# Tuning a minibinder against a bacterial cofactor biosynthesis protein

The target is a bacterial protein containing a dinitrogenase iron-molybdenum cofactor biosynthesis domain, and the binder is an 88-residue helical miniprotein. All structures and binding outcomes here are computed, not measured.

Target sequence: MKIAVPLFGDRVSPHFGASSRILVIEALEGRMIHRGILHTGRGDGWQLARHLAALEIDVLVCNGIQRKHKEWLRHRGIEVLDNRRGAAEDLVTAFIISGR

Starting binder: MKKLSEEEDSEKEKEKAKELKIEFEKAKNDEEAFIKLANKVMEVMRDVYASAEAAYKDVLELISKAKETGDISPLKEFVRLIIEGLSN

Co-folded model of the target and the binder:
């Protein structure tokens, strides 16, 4: 399972697509098995959405996301956990433990 | 067709974001004017975000902090990121 979180410092970015750094976590059986930072261009939500699909991301954890981008991602089988705030690694850890 | 409607909505959102960029530059050194802009940005977030509650909470906390400390820099950085994201 691959989980992506757009970053603003160590927190979830306020806006999907505005981030130049994406935390990517690979988890298996409730454990983090890989952690990396993807560096990307800032400010294009469609470009980011396509990149997440091409990277085979299973779950996006984010704060603000426009309805059009969320719908596009969900249609492609990406689970979108939007409306989340706080430290990005804490949010991923909580998701891996609880599935929420 | 669907594609045409999506392009029209996207262009309206981009035009709104360009207006917000102009207002940002006018307000960036004036606490009262900038708080008014932040409230306007929150209205745009409500219109376009799938869910805006968490982002609202962050903006409101930053407004409260700016009023308490007299330093709007953290609020400015957060709002700038949102406006830039909406521009694309």
């Amino acid at each position: 399972m691959k989980i992506a979180v757009p970053l603003f410092g160590d927190r979830v970015s306020p806006h999907f697509g505005a981030s130049s750094r994406i935390l990517v976590i690979e988890a298996l059986e409730g454990r983090m098995i890989h952690r990396g930072i993807l560096h990307t261009g800032r400010g294009d939500g469609w470009q980011l959405a396509r990149h997440l699909a091409a990277l085979e991301i299973d779950v996006l954890v984010c704060n603000g996301i426009q309805r059009k981008h969320k719908e596009w991602l969900r249609h492609r089988g990406i689970e979108v956990l939007d409306n989340r705030r706080g430290a990005a690694e804490d949010l991923v850890t909580a998701f891996i433990i609880s599935g929420r | 067709m669907k594609k045409l409607s999506e392009e029209e909505d996207s262009e309206k959102e981009k035009e709104k974001a360009k207006e917000l960029k102009i207002e940002f530059e006018k307000a960036k050194n004036d606490e009262e004017a900038f708080i008014k802009l932040a409230n306007k940005v929150m209205e745009v977030m409500r219109d376009v975000y799938a869910s805006a509650e968490a982002a609202y909470k962050d903006v409101l906390e930053l407004i409260s902090k700016a009023k308490e400390t007299g330093d709007i820099s953290p609020l400015k950085e957060f709002v700038r990121l949102i406006i830039e994201g909406l521009s694309n």

In the starting model, binder residues 47–51, running from helix 2 into a loop, lie along the target's G64–R67, with Y49 reaching target H15. Helix 3 faces the target's N83–R85, and helix 4 covers its F8, P14 and A18. Each variant is compared with the reference, the best design so far.

## Y49F

Problem: Binder Y49 hydrogen-bonds to target H15 and packs against it and G64–Q66. Would Y49F be a predicted gain or loss for binding?

Solution: Neither, and the reference stays. F49 loses that hydrogen bond but keeps the packing, so the hydroxyl seems dispensable while the ring remains.

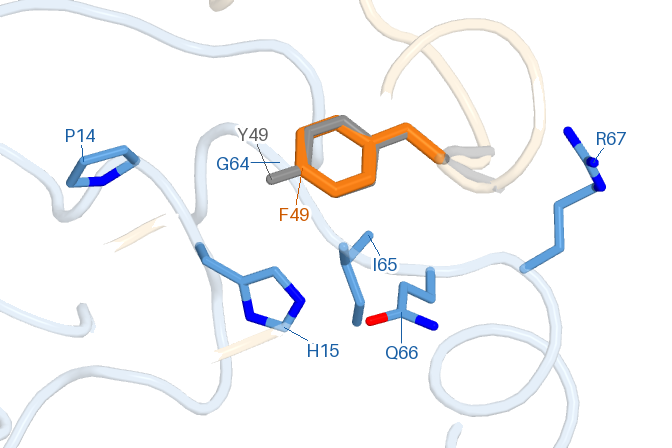
Y49F beside target H15 and G64–R67, with the old side chain gray, the new one orange and target residues blue. These views use one predicted model apiece and draw its polar contacts as dashes; the discussion ignores those that don't recur across predictions.

## K57E

Problem: Binder K57, in helix 3, rests against target R85. Is K57E tolerated without loss of predicted affinity?

Solution: Yes, with affinity about unchanged, so it is not adopted. E57 forms a salt bridge with R85, perhaps adding little because binder D58 and E61 already pair with that arginine.

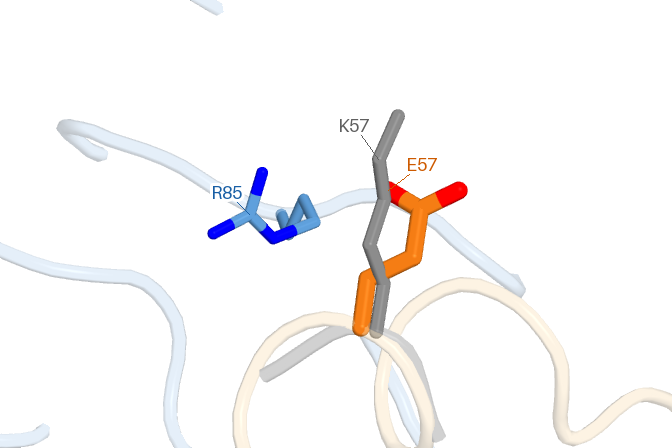
K57E beside target R85.

## A55V and L81M

Problem: Binder A55 makes a backbone hydrogen bond to target N63, while L81 packs on target F8, P14 and A18. A colleague expects A55V with L81M to bind more poorly. Does the prediction agree?

Solution: Yes, and the pair is dropped. M81 keeps the same partners and V55 adds packing on N63, so the contacts do not explain the loss. Neither change can be blamed alone.

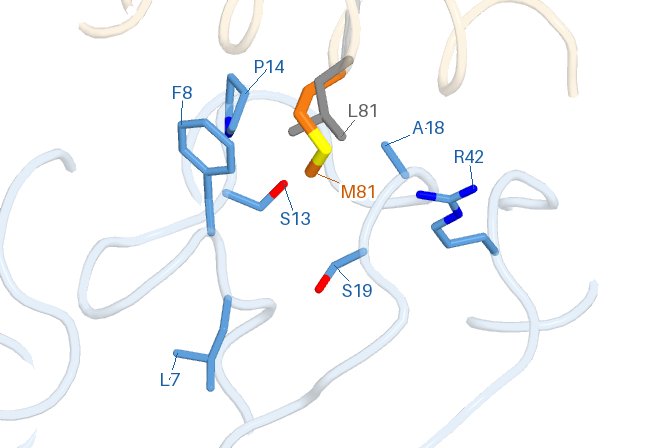
L81M near target F8, P14 and A18.

## Y49V and A50R

Problem: Beside binder Y49 and its contacts with target H15 and G64–R67, A50 pairs backbones with target I65 and touches R67. Would Y49V with A50R strengthen the modelled grip?

Solution: No, it weakens it greatly, and the reference stays. V49 retains only I65, and R50 merely grazes I65 and R67. Valine may be too short, and arginine unwelcome near the target's positive R67 and K70, but their effects cannot be separated.

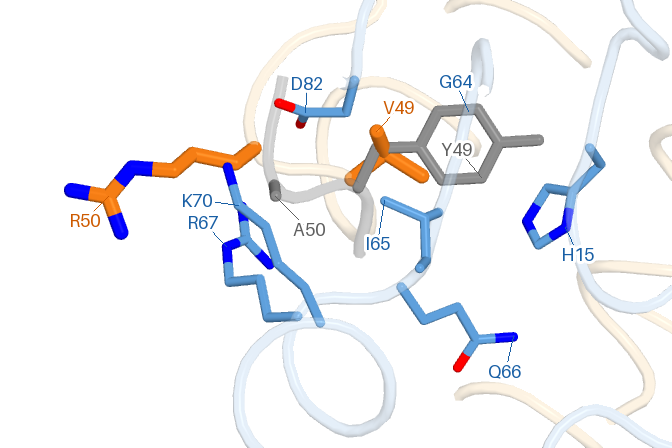
Y49V and A50R near target H15, G64–R67 and K70.

## E53D

Problem: Binder E53, in helix 3, makes a backbone hydrogen bond to target N83. Would E53D leave predicted binding unaffected?

Solution: Yes, essentially, so E53 stays. D53 keeps the bond, as might be expected of a contact that does not depend on side-chain length.

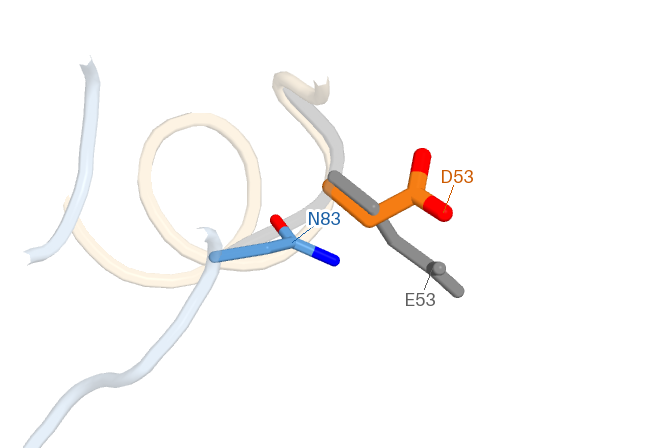
E53D beside target N83.

## I82A

Problem: Binder I82, in helix 4, packs against target P14. Is I82A a predicted gain or loss?

Solution: A loss, and it is discarded. A82 touches target H15 instead, while binder L86 loses its packing on H15 and Q66. Isoleucine's fit against the proline probably helps seat this helix.

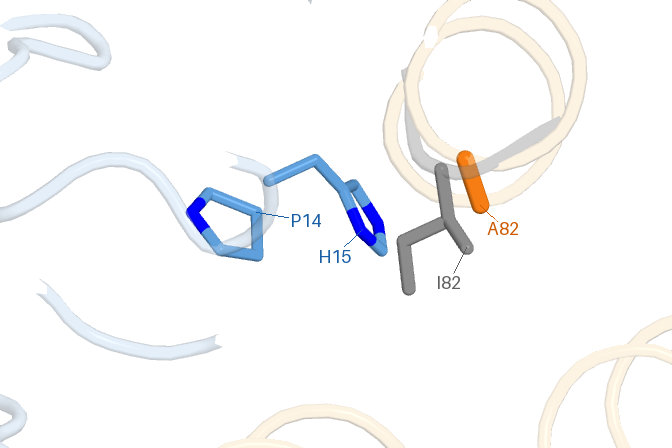
I82A near target P14 and H15.

## S51H

Problem: Binder S51, in the loop, touches target N83. Is S51H tolerated without loss of predicted affinity?

Solution: Yes, and affinity even improves, making this the new reference. H51 keeps N83 and adds packing and a hydrogen bond with target D82. The larger polar ring plausibly fills this edge of the site better.

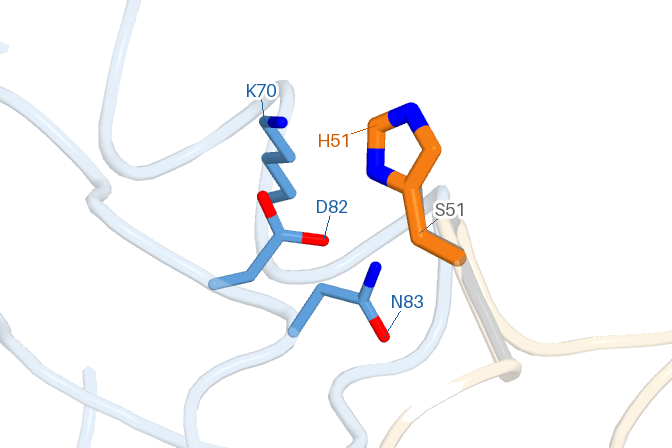
S51H near target K70, D82 and N83.

## M1F and Y49L

Problem: Binder M1 has no steady target contact, whereas Y49 spans target H15 and G64–R67. Is a colleague right to expect weaker predicted binding from M1F with Y49L?

Solution: Yes, so neither is kept. F1 makes no lasting contact either, and L49 holds G64–R67 but loses H15. That loss is the likelier cause, although the changes are not tested separately.

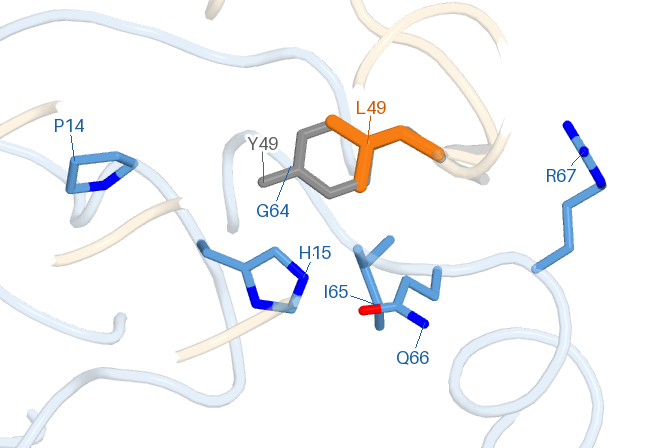
Y49L near target H15 and G64–R67.

## K57L

Problem: Binder K57 still lies against target R85. Would K57L tighten the modelled grip?

Solution: No, it stays roughly where it was, and K57 remains. L57 also packs on R85. With positive, negative and nonpolar residues faring alike, charge seems unimportant here.

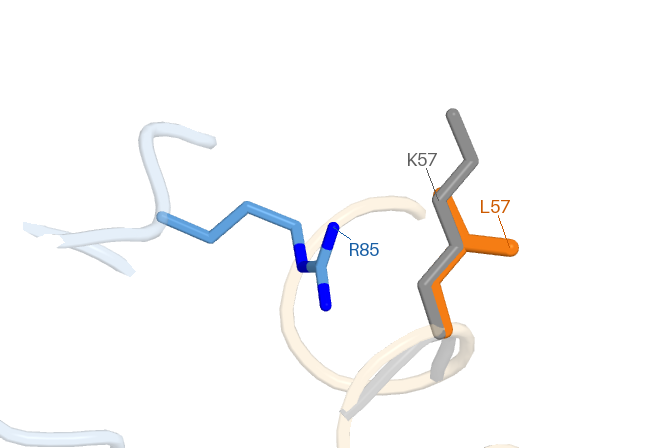
K57L beside target R85.

## G85D

Problem: Binder G85, late in helix 4, only brushes target H15 and A18. Would G85D leave predicted binding unaffected?

Solution: No, binding drops, and glycine stays. D85 touches target G17 and hydrogen-bonds to Q66, but binder Y49 loses its hold on target H15. The added side chain may crowd this junction.

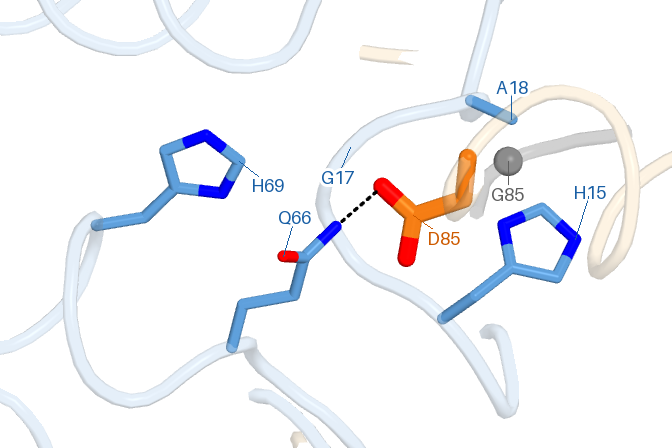
G85D near target H15, G17, A18 and Q66.

## I82F

Problem: Binder I82 sits on target P14. Would I82F be a gain or a loss in predicted binding?

Solution: A loss, so it is set aside. F82 shifts to target H15, binder Y49 stops packing there, and binder L81 leaves P14. Since alanine also fares worse, the position seems to need a side chain of about isoleucine's size.

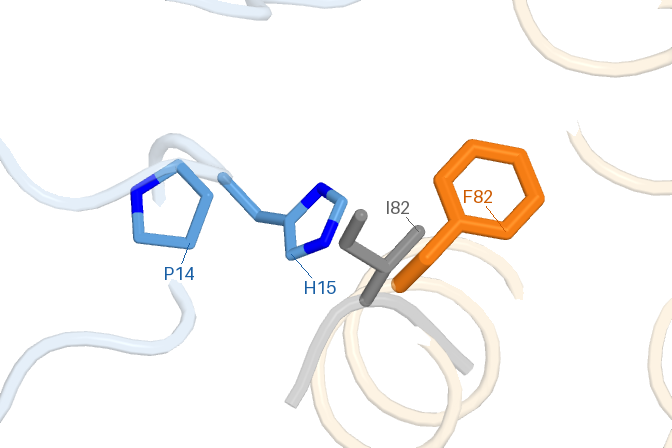
I82F near target P14 and H15.

## A50D

Problem: Binder A50 pairs backbones with target I65 and packs on R67. Is A50D tolerated without loss of predicted affinity?

Solution: No, affinity falls, and the reference stands. D50 gains a salt bridge to target K70, but loses the I65 bond and sits near the target's negative D82. These costs may outweigh the new attraction.

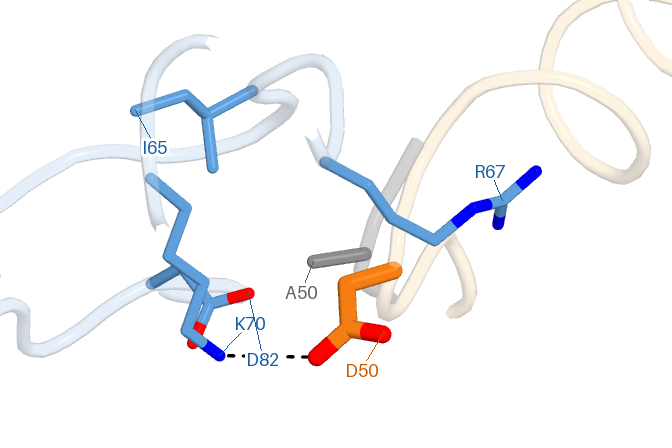
A50D near target I65, R67, K70 and D82.

## Y49D and A50D

Problem: Binder Y49 and A50 together hold target H15 and G64–R67. A colleague suspects that Y49D with A50D binds more poorly than the reference. Does the prediction agree?

Solution: No, it is predicted to bind more strongly and becomes the reference, retaining H51. D49 hydrogen-bonds to target H15 and the backbone of I65 and Q66, while D50 forms salt bridges with both R67 and K70. Binder H51 loses contact with target D82.

Because A50D alone is a loss, Y49D makes the difference in this setting, perhaps by anchoring the loop so that D50 reaches both positive charges. Y49D alone is untested.

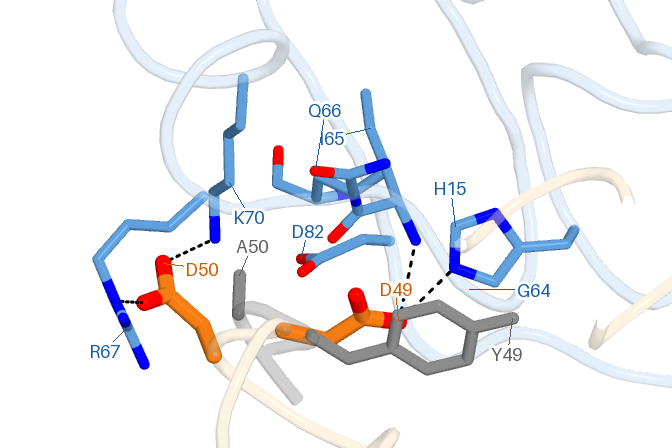
Y49D and A50D near target H15, G64–R67, K70 and D82.

## E77Q

Problem: Binder E77, in helix 4, packs against target F8. Would E77Q strengthen the predicted grip?

Solution: No, binding is comparable, and E77 stays. Q77 hardly reaches F8, suggesting that neither this contact nor the charge contributes much.

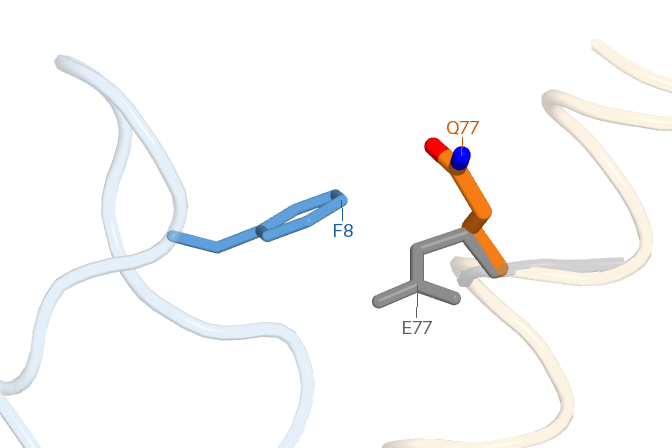
E77Q beside target F8.

## H51T

Problem: Binder H51 now packs only on target N83. Would H51T leave predicted binding unaffected?

Solution: No, it drops sharply, and H51 stays. T51 hydrogen-bonds to target D82 but loses N83, and binder D49 loses its H15 packing and its bonds to Q66 and R67. A bond to D82 is evidently not enough; histidine's ring probably helps position the whole loop.

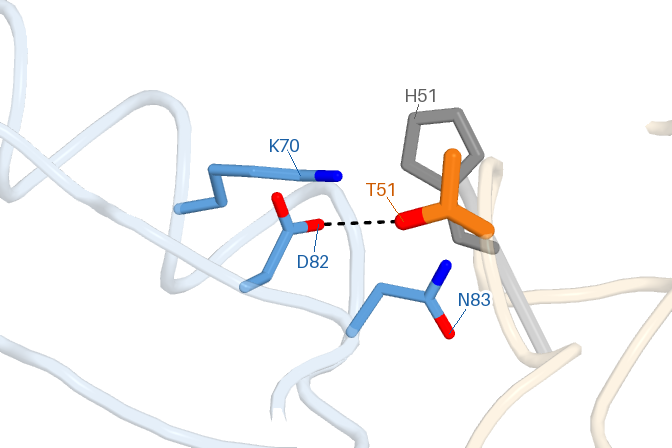
H51T near target K70, D82 and N83.

## E6P and V48I

Problem: Binder E6 has no steady target contact, while V48 packs on target Q66 and pairs backbones with R67. Is E6P with V48I a predicted gain or loss?

Solution: Neither, so the reference is unchanged. P6 makes no steady contact, and I48 keeps both of valine's interactions, suggesting room for an extra carbon.

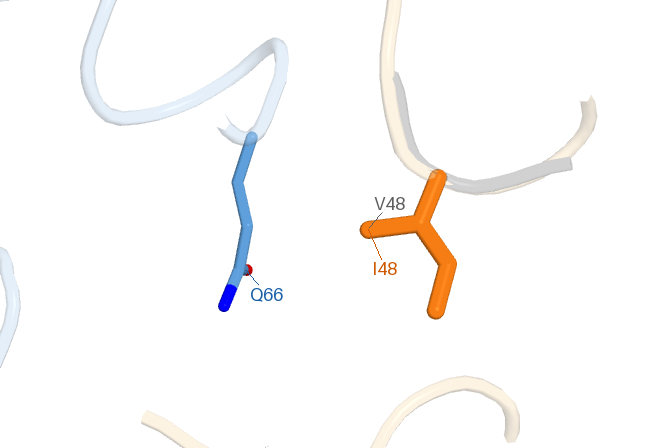
V48I beside target Q66.

## What this target wants

The best design carries Y49D, A50D and S51H. It is predicted to bind far better than the start, with a confidently modelled interface.

Final binder: MKKLSEEEDSEKEKEKAKELKIEFEKAKNDEEAFIKLANKVMEVMRDVDDHAEAAYKDVLELISKAKETGDISPLKEFVRLIIEGLSN

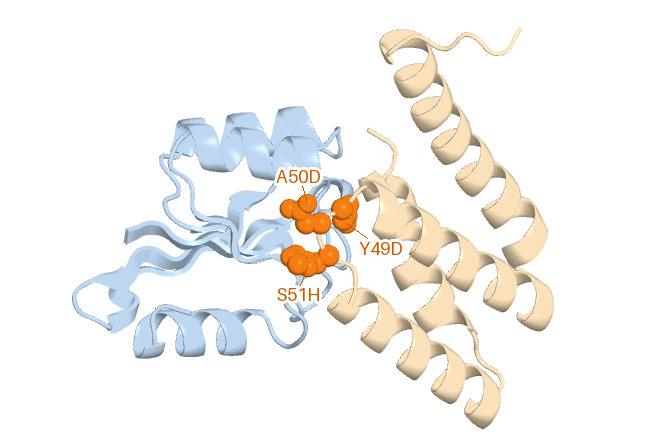
The final complex, with the target pale blue, the binder pale orange and side chains that differ from the start as orange spheres.

The predictions favor a binder loop closely matched to the target's H15 and I65–K70. Binder position 48 takes valine or isoleucine and pairs backbones with target R67. Position 49 needs to reach target H15, either with an aromatic ring or, better, as aspartate together with D50, which pairs with target R67 and K70. Position 51 favors histidine against target N83.

On helix 4, the predictions favor keeping hydrophobic L81 and I82 over the target's F8, P14 and A18 patch, with glycine at 85. On helix 3, acidic D58 and E61 pair with target R85 in the final model, though neither is varied. Binder positions 53, 57 and 77 tolerate the changes tried.

The changes to avoid in these models are A50D alone, threonine at 51, alanine or phenylalanine at 82, and aspartate at 85. Valine and leucine at 49 are also suspect, as is A55V with L81M, though all are seen only in paired changes. A new hydrogen bond or salt bridge does not guarantee better predicted binding, especially when it disturbs the loop's hold on the target.